# Sequence changes in a minibinder against a Bifidobacterium DUF3168 domain-containing protein

Target sequence: MLSIETTLVQFLNRQPELTGIPVSTDVPPQRPERFVTVERVGGDETPFTDHPMLAIQCWGTSRMQASFLAQRVKTLLERATRIPAVARVRIESTLNDPLDEHTPRYQITAELTVHKHM

Starting binder sequence: SNFENVTMEDVFAAQDEFEKAMKASEAAAEEGGGLEEVEEENERLFEILEEAMKTMSPAELFKLLLKFIKMKRQ

Predicted complex (target, then binder):
Amino acid sequence: MLSIETTLVQFLNRQPELTGIPVSTDVPPQRPERFVTVERVGGDETPFTDHPMLAIQCWGTSRMQASFLAQRVKTLLERATRIPAVARVRIESTLNDPLDEHTPRYQITAELTVHKHM
Amino acid sequence: SNFENVTMEDVFAAQDEFEKAMKASEAAAEEGGGLEEVEEENERLFEILEEAMKTMSPAELFKLLLKFIKMKRQ
């Protein structure tokens, strides 16, 4: 069974709205102008369900680029319920979260509800 | 095309052009004065675009960005 991070990365990479914008679990060694990373940062798990809290970081070469990307990614995250194991997506926050003064990015924090026996 | 097969790649390209126009207006204001007012206007336009991203289609966003680019080039 793929992790929820990998599952979501594969789903997002299939969306035509992100053509040319790679999605990954790690920062690529050669950073594109725009890219998205997915990281699990928490969440509760029971034997039958998982509630992962994900940090989805939207990277650009400017604050404006990162913000536009984040708004588009939020819309696509609402489609993630098309993944059979994903029952719910809740966007908890979206915020300007640059890595440093030269590395613009926005972070989306989302909680998913995932069925473990799919 | 003359209309509405606008993609998000088109929107991103228009956003890049709008950002260039904003930076050009700020650079001109650094030389000629009024930088604070230009920066405030640019922030307001950016905030409008962030809100529009929540509800507008790619075609609508593209048209809005072209309008903002024209405003900055006046």

The target was a DUF3168 domain-containing protein from Bifidobacterium, and the binder was a helical design of 74 residues. The target site comprised R63, M64, Q65, S67, F68, Q71, R72 and T75 in helices, Y106 in a strand, and E17, E33, R34 and T61 in loops. All structures and binding effects were computed and would need confirming by experiment.

Each step changed the parent sequence, meaning the best binder up to that point. The starting design could not be placed on the target with confidence, so its contacts were unknown.

## Step 1: E19R/E50G

This step examined E19R/E50G, in binder helices 1 and 2. Predicted binding was diminished. The variant also lacked a reliable pose, and the effect of reversing one charge could not be separated from that of introducing glycine, which tends to destabilize helices.

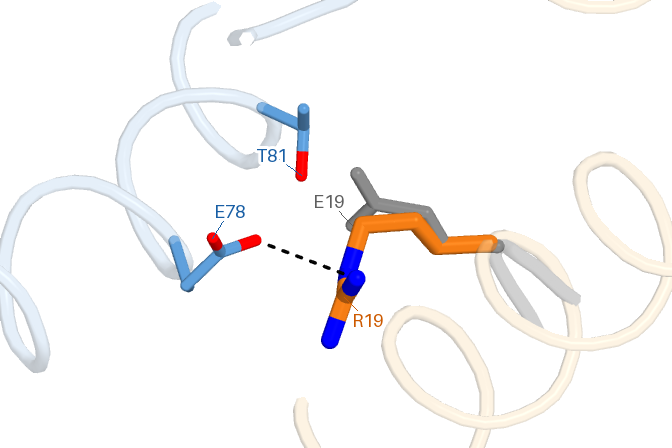
E19R with target E78 and T81, the parent laid onto the variant's pose (old side chain gray, new one orange, target residues blue). Only one of the repeated predictions is pictured each time, with dashes for its possible hydrogen bonds; some don't hold up in repeat predictions, and the text doesn't count them.

## Step 2: D16Y/E50I

D16Y/E50I replaced acidic residues in helices 1 and 2 with an aromatic ring and a branched hydrocarbon. In predicted binding, the advantage went to the parent sequence. No dependable contacts emerged to show which change was responsible.

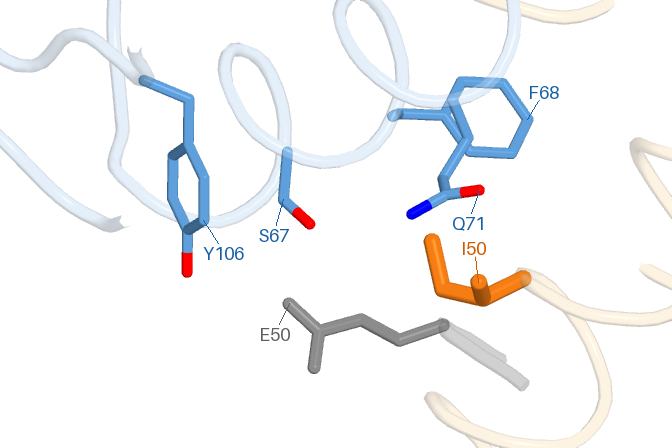
E50I with target S67, F68, Q71 and Y106.

## Step 3: F12V/D16P

With F12V/D16P installed in helix 1, the design was predicted to be an inferior binder. Its placement remained uncertain. Proline may have disrupted the helix, or the smaller valine may have offered too little packing surface.

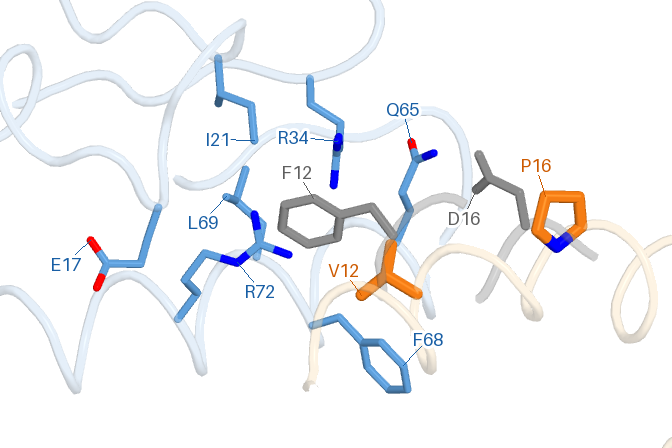
F12V/D16P with target E17, I21, R34, Q65, F68, L69 and R72.

## Step 4: L65M

L65M put a more flexible nonpolar side chain in helix 3, and predicted binding stayed about the same. The methionine made no consistent contact with the target, which probably explained the lack of effect. The change was not kept.

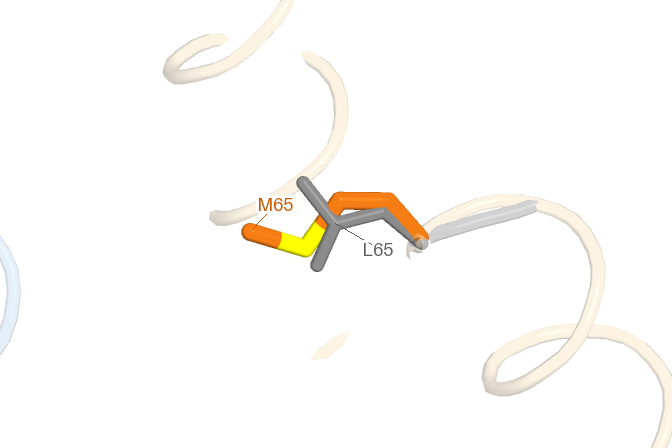
L65M, the parent laid onto the variant's pose, with no target residue near enough to draw.

## Step 5: F12D/F18E

Carrying F12D/F18E, which replaced two helix 1 rings with carboxylates, the binder was impaired in predicted binding relative to the parent sequence. No clear binding mode appeared. The loss of hydrophobic surface could have harmed either the fold or the interface.

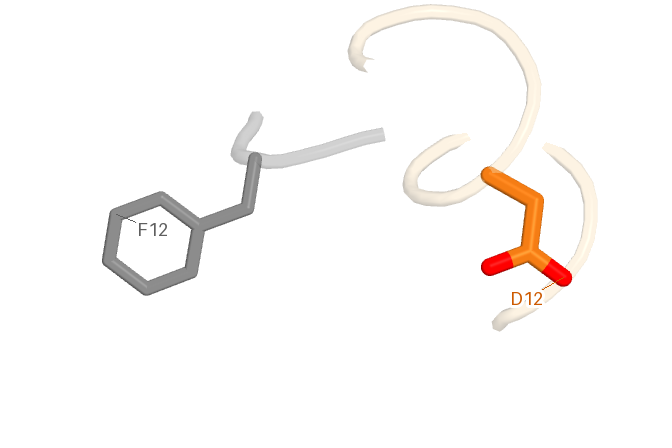
F12D, the parent laid onto the variant's pose, with no target residue within drawing range.

## Step 6: Q15N/F46D

Q15N/F46D shortened an amide side chain in helix 1 and exchanged a ring in helix 2 for an acid. The prediction was reduced binding. Lost aromatic surface was again a possible cause, but the pose was too uncertain to support blaming either change.

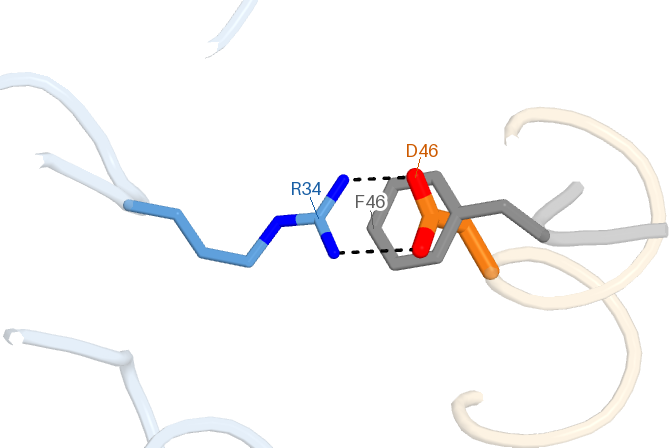
F46D with target R34, the parent laid onto the variant's pose.

## Step 7: F62L

Here F62L, a smaller hydrophobic residue in helix 3, was examined. Predicted binding was essentially unaffected, and the parent sequence was retained. The leucine had no persistent target partner, suggesting that this position lay outside the interface.

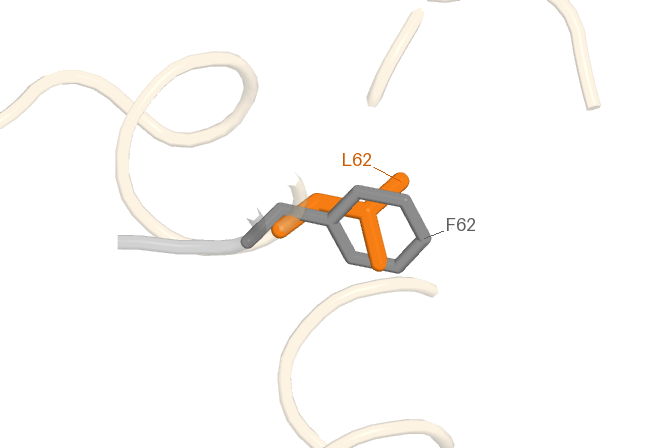
F62L, with no target residue close enough to show.

## Step 8: Q15R/E50M

Q15R/E50M added a positive charge to helix 1 and removed a negative one from helix 2. The computed binding comparison favored the parent sequence. Neither design had a trustworthy pose, so contacts could not explain the difference.

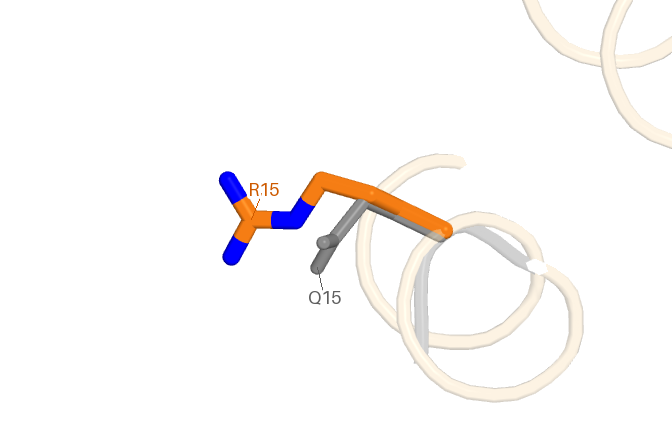
Q15R, the parent laid onto the variant's pose, with no target residue near enough to appear.

## Step 9: D16R/M53V

With D16R/M53V installed, reversing a charge in helix 1 and shortening a nonpolar residue in helix 2, the design was predicted to be a roughly equivalent binder. Its position on the target stayed unresolved, and it was not adopted. The changes may each have been neutral or may have offset one another.

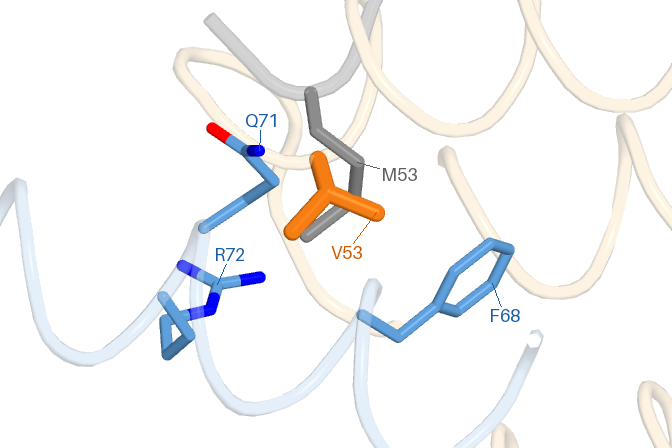
M53V with target F68, Q71 and R72.

## Step 10: E43D

E43D shortened an acidic side chain in helix 2 and gave a worse predicted binder. There were no reliable contacts to interpret. Because the charge was preserved, aspartate's shorter reach or lower helix propensity may have been responsible.

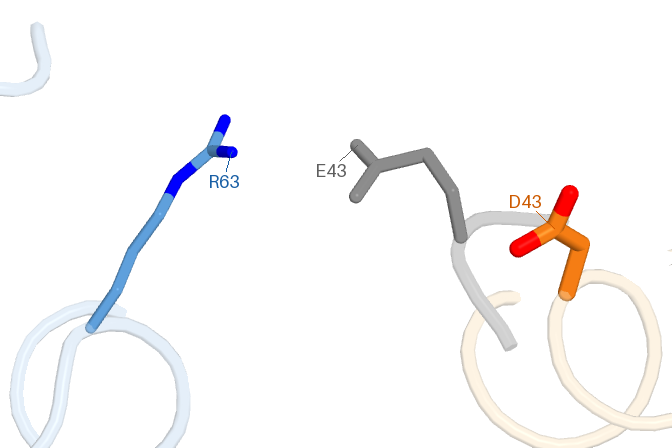
E43D with target R63.

## Step 11: F18L

Carrying F18L in helix 1, the binder was about unchanged in predicted binding, and the parent sequence stood. The leucine only grazed target M64. In this background, a smaller hydrophobic residue apparently served as well as the ring.

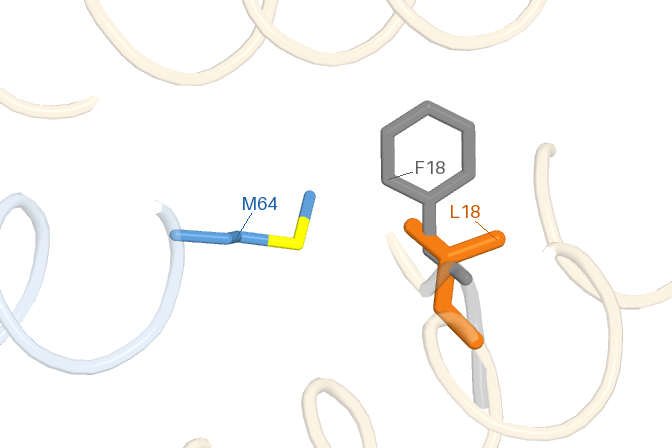
F18L with target M64.

## Step 12: D16Y

D16Y, in helix 1, was next tested alone. The prediction was reduced binding, again without a well-defined pose. This change could therefore have contributed to the loss in step 2. Removal of the negative charge was not clearly the cause, since D16R had been tolerated alongside M53V.

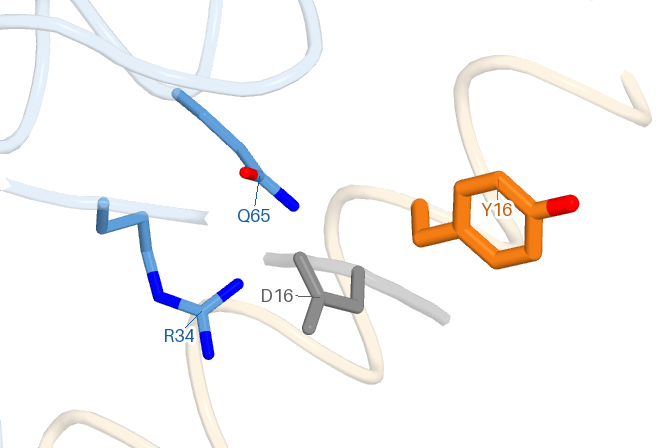
D16Y with target R34 and Q65.

## Step 13: M22F

This step examined M22F, which replaced a helix 1 methionine whose contacts were unknown. Predicted binding was greatly enhanced, and the variant became the parent sequence.

The complex now had a defined pose, with binder F22 resting against target M64. A rigid ring offers a broad nonpolar face to a flexible methionine, and this pairing probably helped anchor helix 1.

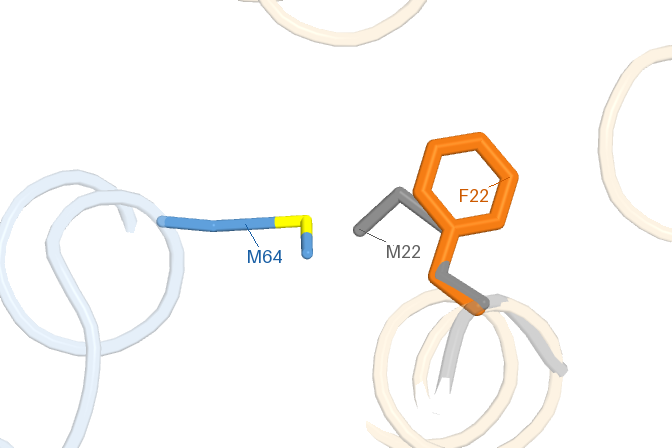
M22F with target M64, the earlier binder laid onto the variant's pose.

## Step 14: Q15H

Q15H replaced a helix 1 glutamine that, in the M22F parent sequence, lay against target F68 and hydrogen-bonded to target Q71. In predicted binding, the parent sequence held a large advantage. The variant could no longer be placed reliably. Histidine can form hydrogen bonds, but its ring probably could not reproduce the reach and geometry of the flexible amide.

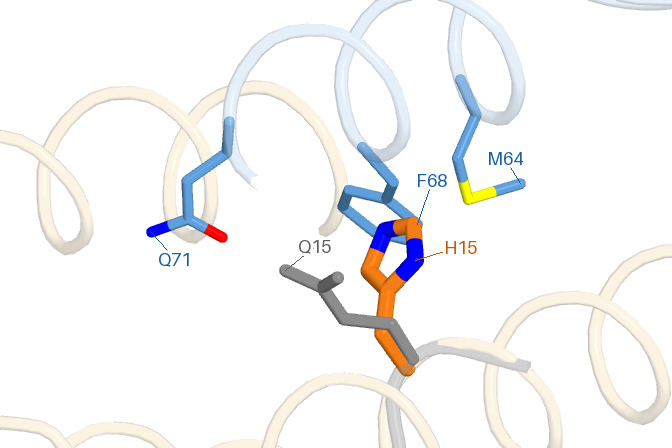
Q15H with target M64, F68 and Q71, the variant laid onto the parent's pose.

## Step 15: Q15Y

Q15Y replaced the same glutamine, the partner of target F68 and Q71, with a larger aromatic residue. With it installed, the design was predicted to be a far inferior binder, and the defined pose was again lost. Together with Q15H, this suggested that the position suited a slender polar side chain and accommodated rings poorly, even beside an aromatic target residue.

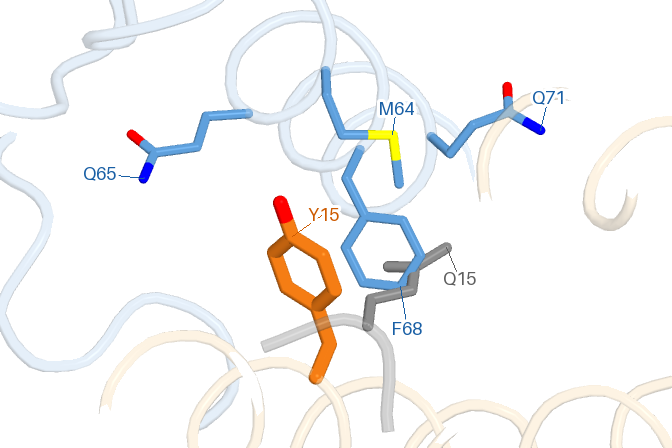
Q15Y with target M64, Q65, F68 and Q71.

## Step 16: F12L

F12L removed a helix 1 ring that had packed against target E17, R72 and T75. The result was a much worse predicted binder, so F12 was retained.

The leucine still touched target E17 and R72 but no longer reached T75. Elsewhere, binder Q15 lost its hydrogen bond to target Q71, and binder D16 lost its salt bridge to target R72. Binder M8 gained packing against target E17 and R72, and binder E9 was no longer near the like charge of target E17, but these shifts evidently did not compensate. The full ring seemed to hold helix 1 where its polar neighbors could meet their partners.

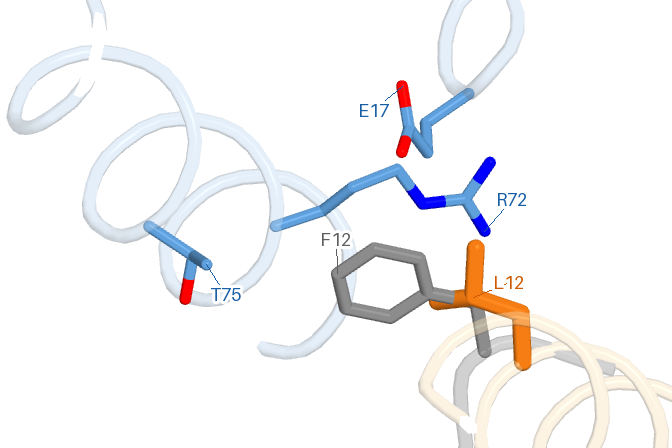
F12L with target E17, R72 and T75.

## Step 17: E19T/L49V

E19T/L49V introduced two smaller, β-branched residues. Binder E19, in helix 1, had packed against target M64 and Q65 and hydrogen-bonded to Q65, while L49, in helix 2, had only brushed target F68. Carrying both changes, the binder was greatly improved in predicted binding relative to the parent sequence, and both were kept.

T19 maintained contact with target M64 but gave up Q65. V49 packed against target F68, and binder E47 gained a salt bridge to target R63. The smaller side chains may have let the helices settle more closely around target M64 and F68, outweighing the lost hydrogen bond. Neither change was tested alone, so the gain belonged to the pair.

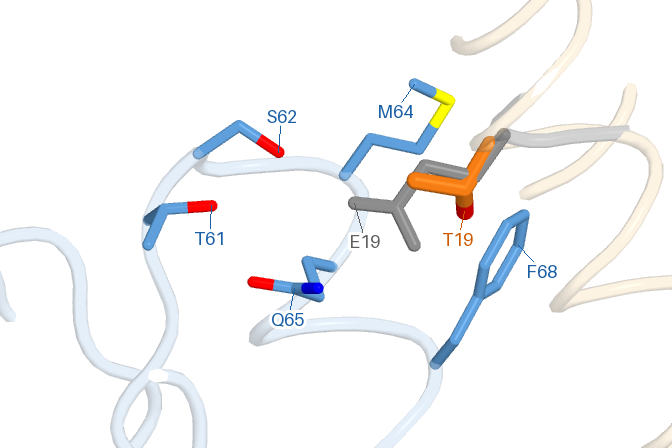
E19T with target T61, S62, M64, Q65 and F68.

## M22F/E19T/L49V and the preferences of the target

The best design overall carried M22F/E19T/L49V. It had a confidently modelled interface and was predicted to bind far better than the starting design.

Final binder sequence: SNFENVTMEDVFAAQDEFTKAFKASEAAAEEGGGLEEVEEENERLFEIVEEAMKTMSPAELFKLLLKFIKMKRQ

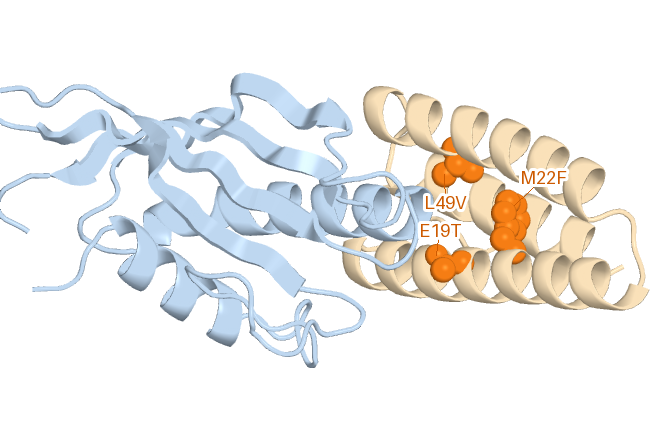
The whole final complex, with the target pale blue, the binder pale orange and the side chains changed by M22F/E19T/L49V as orange spheres.

The predictions favored largely nonpolar coverage of target M64 and F68 by binder helices 1 and 2. Binder F18 and F46 touched both residues, T19 and F22 covered M64, and Q15, V49 and M53 lay against F68. The best-supported choices were phenylalanine at 22, phenylalanine at 12 to span target E17, R72 and T75, glutamine at 15 to hydrogen-bond with target Q71, and the compact pair T19 and V49.

Complementary charges surrounded this core in the model. Binder D16 formed salt bridges with target R34 and R72, binder E47 and E50 with target R63, and binder K23 with target E33. E50 also hydrogen-bonded to target S67 and Y106, and K23 to target T61. None of these binder residues was changed once the parent sequence had a defined pose, so their value was inferred mainly from contacts, although every paired change that removed E50 had fared worse.

The predictions disfavored rings at binder position 15, tyrosine at 16, aspartate at 43 and smaller residues at 12, even leucine. Variants that replaced interface phenylalanines with acids also lost ground, while conservative changes in helix 3 made little difference. Overall, they favored a closely fitted aromatic and aliphatic face, a glutamine opposite target Q71, and acidic side chains facing the target's arginines.